A binder for this site must cover helices on which nonpolar side chains lie among polar groups and several acids, burying the former while leaving the latter a partner or access to water. The target is a hemerythrin-like domain-containing protein from a Gammaproteobacteria bacterium, and the binder is a nanobody. All structures and binding outcomes here are computed, not measured.

Target: MPSLPFWTPRLSVGNALLDAQHITLLELSREMLRILADRPRNNEAIYVLLRDIAECYESHGELEEQVLALDGSAALYEHRRRAELIRTELREQLASAKENTTDRTALAAAVGAWIDHHIGELRSPLAGS

Starting nanobody: QVQLVESGGGLVQAGGSLRLSCAASGFTGRVFMEAWYRQAPGKEREWVAAIFLGGRITKYADSVKGRFTISRDNAKNTVYLQMNSLKPEDTAVYYCYVFSRDNYWGQGTQVTVSA

Predicted structure:
């Protein structure tokens, strides 16, 4: 199982709304990893939480796009690219979860990777803050 | 129509307690997170506490751990912030926040902690 960071002020991007959504994504992802390790297997809980995670990523991406568009930043292109990669993987994992064919190891790895790519990117740009 | 109504703010002496309430109505989708934020004069709005998954998970900023407690009453669809051992640096406008399909803020309630 991948290990997820705990939110700290060092992860802040200086925007209260974006920070709230990062905390939300992080805690929903941590709960997903918990239920994927749980026994007995609970396919309904996996599907329901994954659907919530997908909706969170969609809403979060929309806010990030709005913030980046106001900044006029080249980062908007990279944001869209990364958001599309995560959205595509989420769609695939949602389909598997809906059909009760989830590969639990693969889903756990994907959840960890989504956070690493998203949170890791933010920490790299924050080096000069 | 979504509404968030904060109440419970006021003036209190250092070391005292206050309980903030946020009554929520009009939501038609899932609520992913409910939280309290605060904004002191001349400072950025900062996260204070959050509650997730219908109350099963709570998280706190380091500056308030052990002094503040976030909770919710699911029947009343109301989120609370119990603030104990208040300090002058807790003085701020406190905002209720809900992350659902969108971002929703209350109008804020003033908390003033005198020395």

Numbering is sequential along each chain and follows no antibody scheme. Each variant makes its substitutions in the nanobody and is compared with the best design so far.

## Variant 1

Do F to H at position 32 and Y to S at position 97 tend to improve or spoil binding?

Prediction: They seem to do neither, so the starting design stays. In CDR1, H32 still lies against target D52, E55 and C56 and adds a hydrogen bond to E55. In CDR3, S97 loses touch with target L17. The gain and loss may cancel.

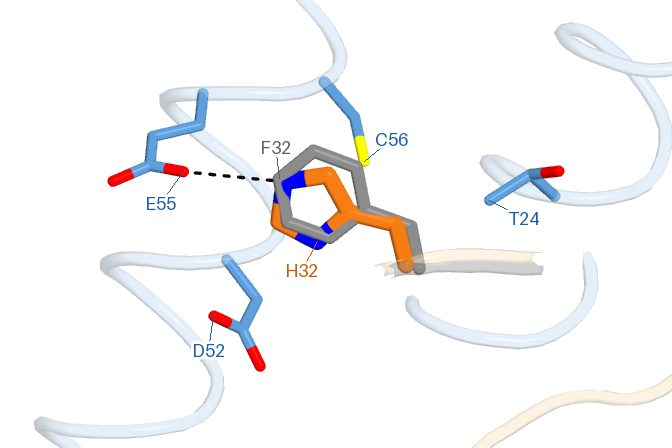
F to H at position 32 beside target D52, E55 and C56, with the old side chain gray, the new one orange and target residues blue. In every panel, a dashed line is a polar contact in that particular model; the text goes by what most predictions agree on, which may be fewer bonds.

## Variant 2

What is the impact of R to K at position 56 on binding strength?

Prediction: Computed strength increases, and K56 is kept. This CDR2 lysine preserves the salt bridge to target E31 without arginine's close approach to target R34. Less repulsion may explain the gain, though nearby packing also changes.

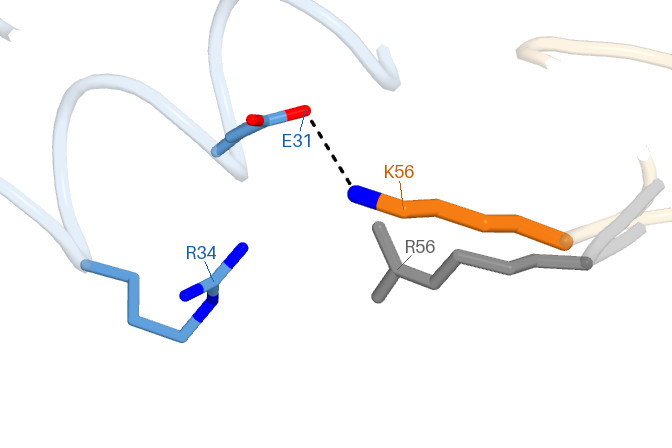
R to K at position 56 near target E31 and R34, with the old binder laid onto the new pose.

## Variant 3

Is the interaction likely to be reinforced by F to Y at position 32, D to H at position 102 and N to L at position 103?

Prediction: No, it is likely undermined, and none is kept. Y32 gains a hydrogen bond to target E55 but leaves T24 and L28. In CDR3, L103 trades a hydrogen bond to target Q21 for packing against L17 and Q21, while H102 loses a glancing contact with target S59. The whole binder shifts, obscuring the cause.

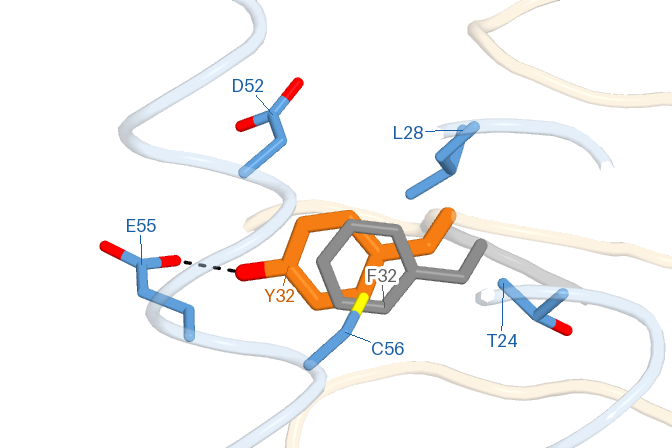
F to Y at position 32, with target T24, L28, D52, E55 and C56.

## Variant 4

Tighter or looser binding after F to W at positions 32 and 99 and R to K at position 101?

Prediction: Tighter in the model, and all three carry forward. In CDR3, W99 retains target Q21, T24 and C56, reaches S59 and H60, and hydrogen-bonds to S59. W32 moves from target T24, L28 and D52 toward E55 and S59, still touching C56. K101 keeps the backbone hydrogen bond to target S59. The larger rings plausibly fill the site better, but no substitution can take sole credit.

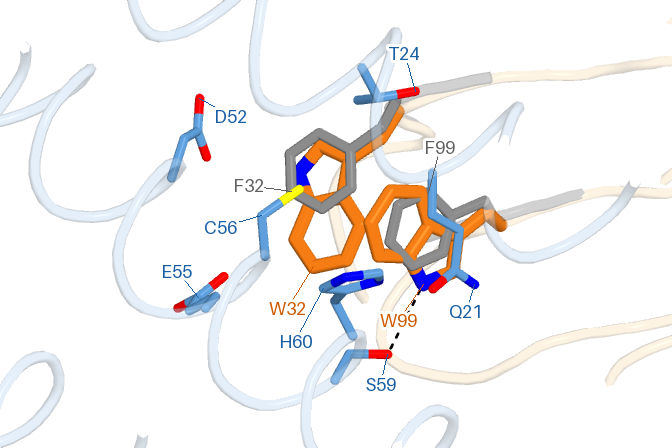
F to W at positions 99 and 32, with target Q21, T24, E55, C56, S59 and H60.

## Variant 5

Does F to I at position 52 render the nanobody less effective at binding?

Prediction: No, it is expected to be more effective, and I52 is kept. This CDR2 side chain meets target T24 and E27, where phenylalanine meets I23 and T24. Binder M33 and W47 gain contact with target T24 and I23 respectively, suggesting that a compact side chain lets its neighbours settle closer.

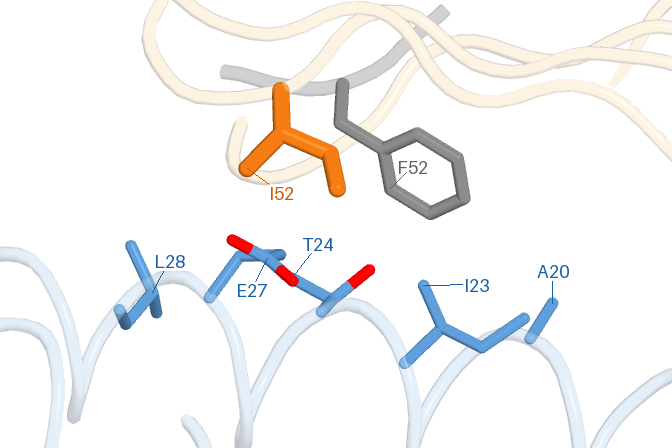
F to I at position 52, with target I23, T24 and E27.

## Variant 6

Does G to F at position 29 tend to improve or spoil binding?

Prediction: It tends to improve modelled binding, and F29 stays. Glycine makes no lasting contact here in CDR1, whereas the ring rests against target E55. Binder W32 also gains a hydrogen bond to target D52, so part of the benefit may be indirect.

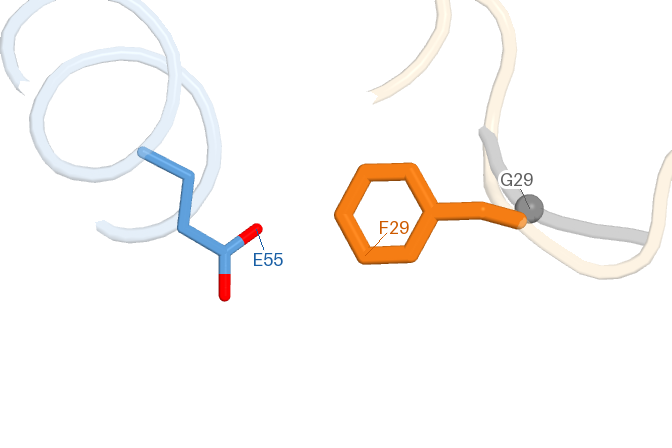
G to F at position 29, with target E55.

## Variant 7

How do W to L at position 32, L to T at position 53 and I to L at position 57 affect binding strength?

Prediction: Computed strength decreases sharply, and all are dropped. L32 touches only target C56, giving up D52, E55 and S59. In CDR2, T53 loses target L28 and E31, while L57 still meets target E27. Shrinking the side chains at 32 and 53 probably leaves too much surface uncovered.

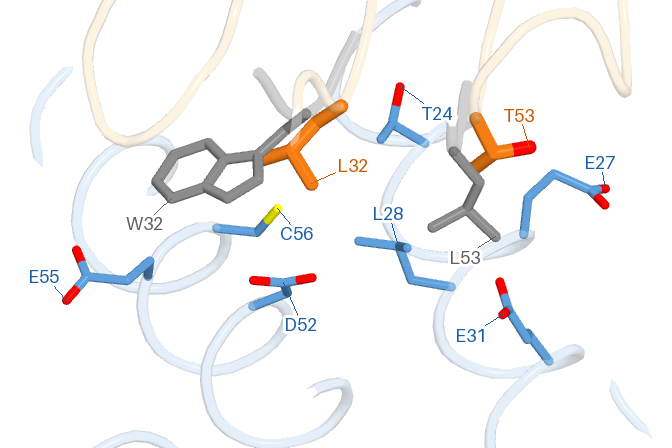
W to L at position 32 and L to T at position 53, with target L28, E31, D52, E55 and C56.

## Variant 8

Are R to E at position 30, L to R at position 53 and Y to N at position 97 likely to reinforce the interaction?

Prediction: No, they likely undermine it and are discarded. In CDR1, E30 replaces a salt bridge to target D52 with a like-charge pairing, a plausible cost. R53 exchanges target E31 for L49, while N97 only grazes target L17 and lacks tyrosine's hydrogen bond to Q21.

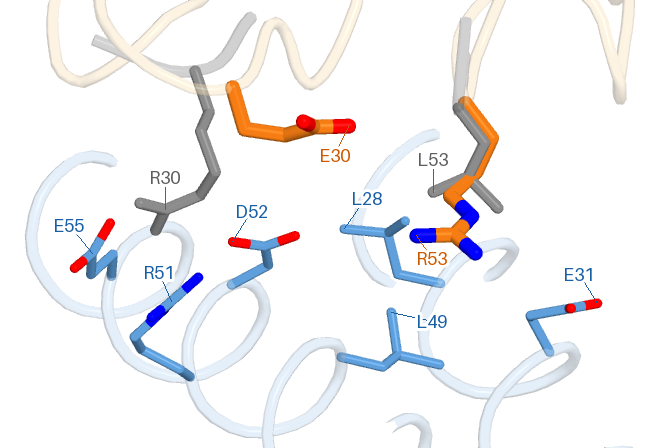
L to R at position 53 and R to E at position 30, with target L28, E31, L49 and D52.

## Variant 9

Tighter or looser binding after I to G at position 52?

Prediction: Much looser in the model, so I52 remains. Glycine gives up the packing against target I23, T24 and E27, and binder W32, W47 and L53 also lose contacts. Removing the side chain probably leaves a cavity.

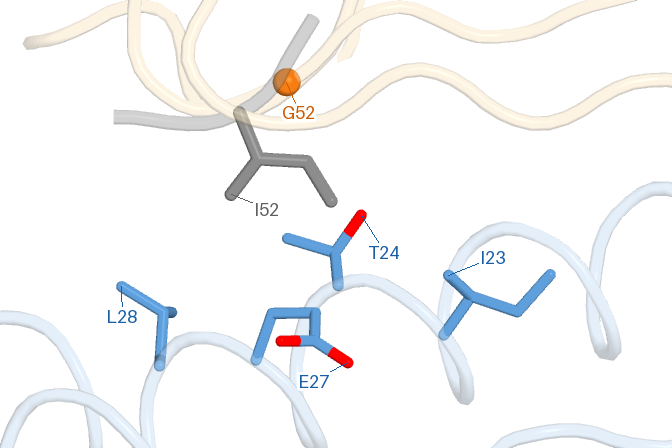
I to G at position 52, with target I23, T24, E27 and L28.

## Variant 10

Do R to Q at position 30, W to I at position 32 and W to L at position 99 make binding less effective?

Prediction: Yes, it is expected to be far less effective, and none is retained. These substitutions remove the charge paired with target D52 and the rings hydrogen-bonded to target D52 and S59. The binder cannot be placed reliably, so its new contacts are unknown.

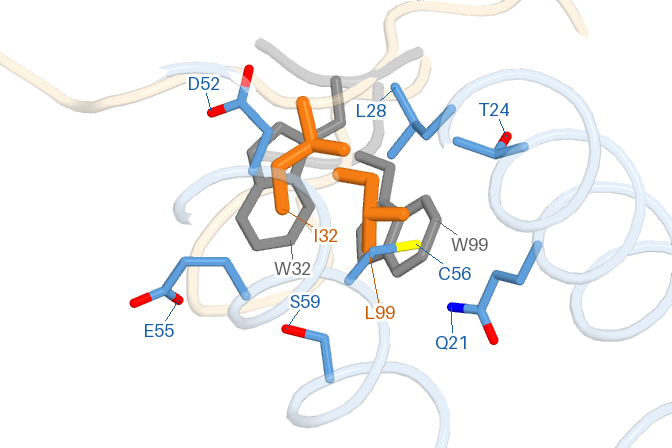
W to I at position 32 and W to L at position 99, with target Q21, T24, D52, C56 and S59.

## Variant 11

Would I to T at position 52 and N to H at position 103 tend to improve or spoil binding?

Prediction: They spoil modelled binding badly and are dropped. T52 keeps target T24 but loses I23 and E27. H103 preserves the hydrogen bond to target Q21 and adds contact with L63. Lost nonpolar packing at 52 is a plausible cause, though histidine may contribute.

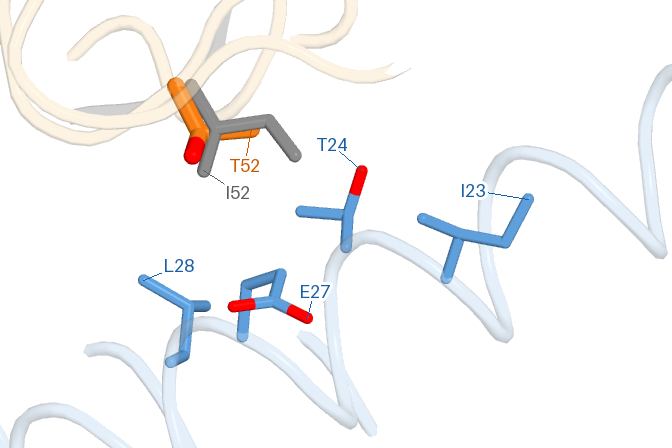
I to T at position 52, with target I23, T24, E27 and L28.

## Variant 12

What do G to N at position 54 and I to V at position 57 do to binding strength?

Prediction: Computed strength increases, and both CDR2 substitutions carry forward. Neither residue at 54 makes lasting contact, and V57 meets target E27 as isoleucine does. The contacts do not explain the gain.

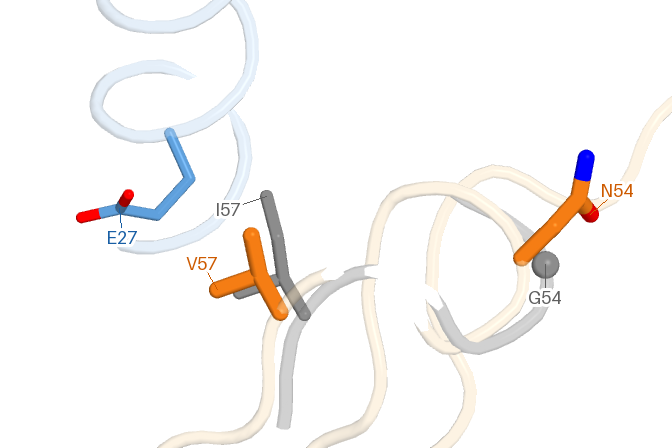
I to V at position 57 and G to N at position 54, with target E27.

## Variant 13

Is the interaction likely to be reinforced by W to M at position 99?

Prediction: No, it is likely undermined severely, so W99 stays. Methionine retains target Q21 and T24 but loses C56, S59 and H60, including the S59 hydrogen bond. A slender, flexible chain apparently cannot replace a broad ring bearing a hydrogen-bond donor.

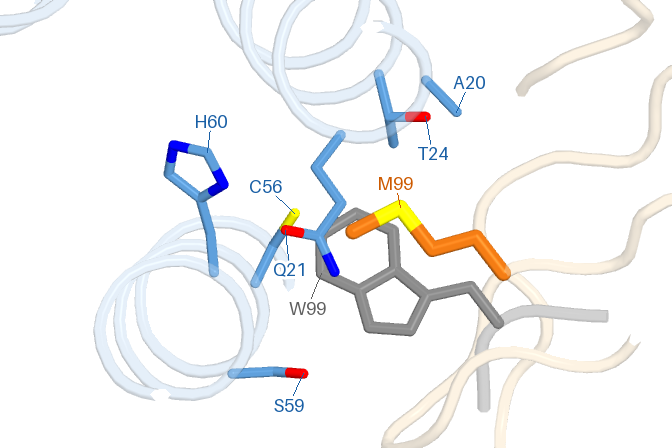
W to M at position 99, with target Q21, T24, C56, S59 and H60.

## Variant 14

Tighter or looser binding after K to R at position 101?

Prediction: Neither, really, and K101 stays. Both residues hydrogen-bond to target S59 through their backbone, which may be why the exchange matters little.

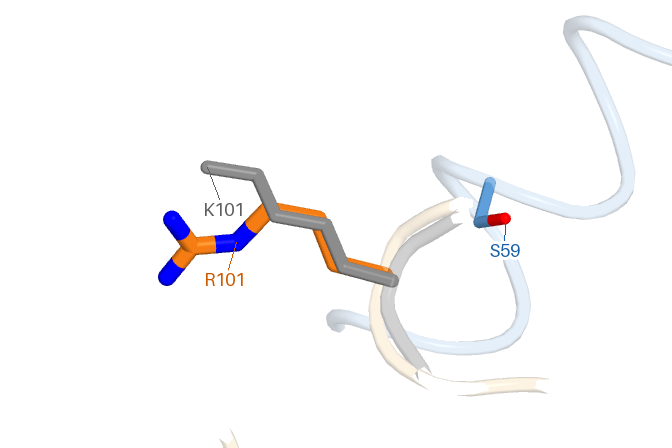
K to R at position 101, with target S59.

## Variant 15

Do K to R at positions 59 and 101 and Y to F at position 97 make binding less effective?

Prediction: Yes, it is expected to be less effective, and none is kept. In CDR2, R59 keeps the salt bridge to target E27 but swaps I23 for F6 and approaches the target's positively charged R30. F97 still touches target L17 but lacks the hydroxyl that bonds to Q21. Either change could be costly, whereas R101 alone makes little difference.

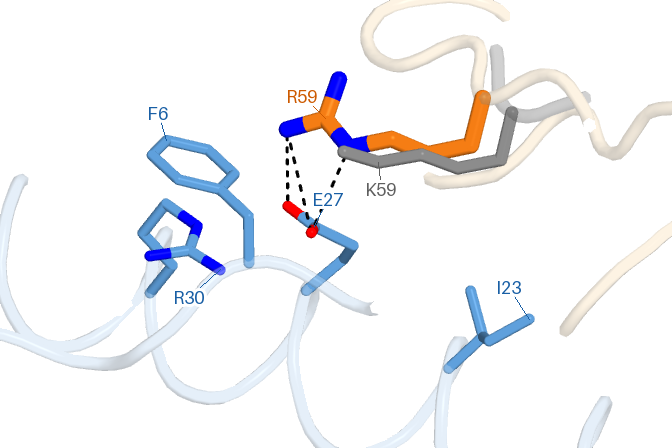
K to R at position 59, with target F6, I23, E27 and R30.

## Variant 16

Does Y to W at position 97 tend to improve or spoil binding?

Prediction: It greatly spoils modelled binding, so Y97 remains. W97 touches target L17 and A20 but loses the Q21 hydrogen bond. Binder framework residues W47 and W105 lose target A20 and L17 respectively, suggesting that the larger ring crowds them out.

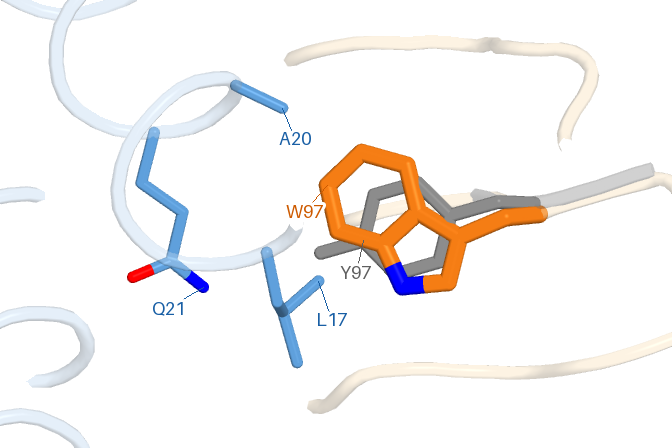
Y to W at position 97, with target L17, A20 and Q21.

## What does this target want from a binder?

The best design overall is variant 12, predicted to bind far better than the start, with a confidently modelled interface. It carries F29, W32, I52, N54, K56, V57, W99 and K101.

Final nanobody: QVQLVESGGGLVQAGGSLRLSCAASGFTFRVWMEAWYRQAPGKEREWVAAIILNGKVTKYADSVKGRFTISRDNAKNTVYLQMNSLKPEDTAVYYCYVWSKDNYWGQGTQVTVSA

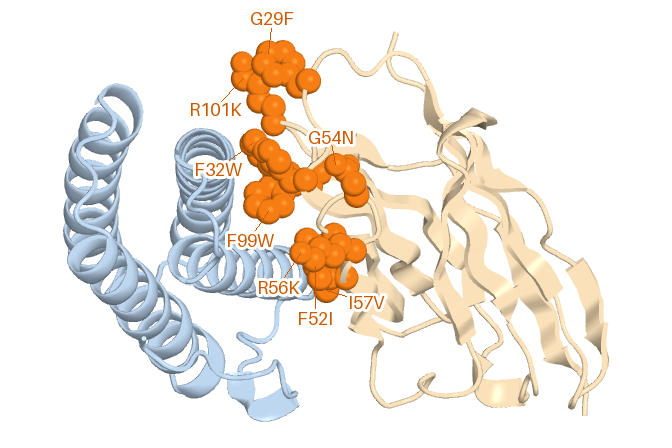
The final complex, with the target pale blue, the binder pale orange and side chains that differ from the start as orange spheres.

The predictions favor tryptophans at binder positions 32 and 99, combining broad packing around target C56 with hydrogen bonds to D52 and S59. They favor a compact nonpolar isoleucine at 52 against target I23, T24 and E27, with binder L53 covering target L28. Tyrosine suits 97, beside target L17 and Q21, although an early serine variant is tolerated. Binder F29 is also favored, though its direct contact is absent from the final model.

Around this core, binder R30, K56 and K59 pair with target D52, E31 and E27 respectively. Lysine appears preferable at 56 and perhaps 59, where target arginines are nearby, although K56 also lies close to target R34 in the final model.

The predictions argue against shrinking the tryptophans, stripping the side chain from 52 or enlarging 97. Less directly, they also disfavor a polar residue at 52 or an acid facing target D52.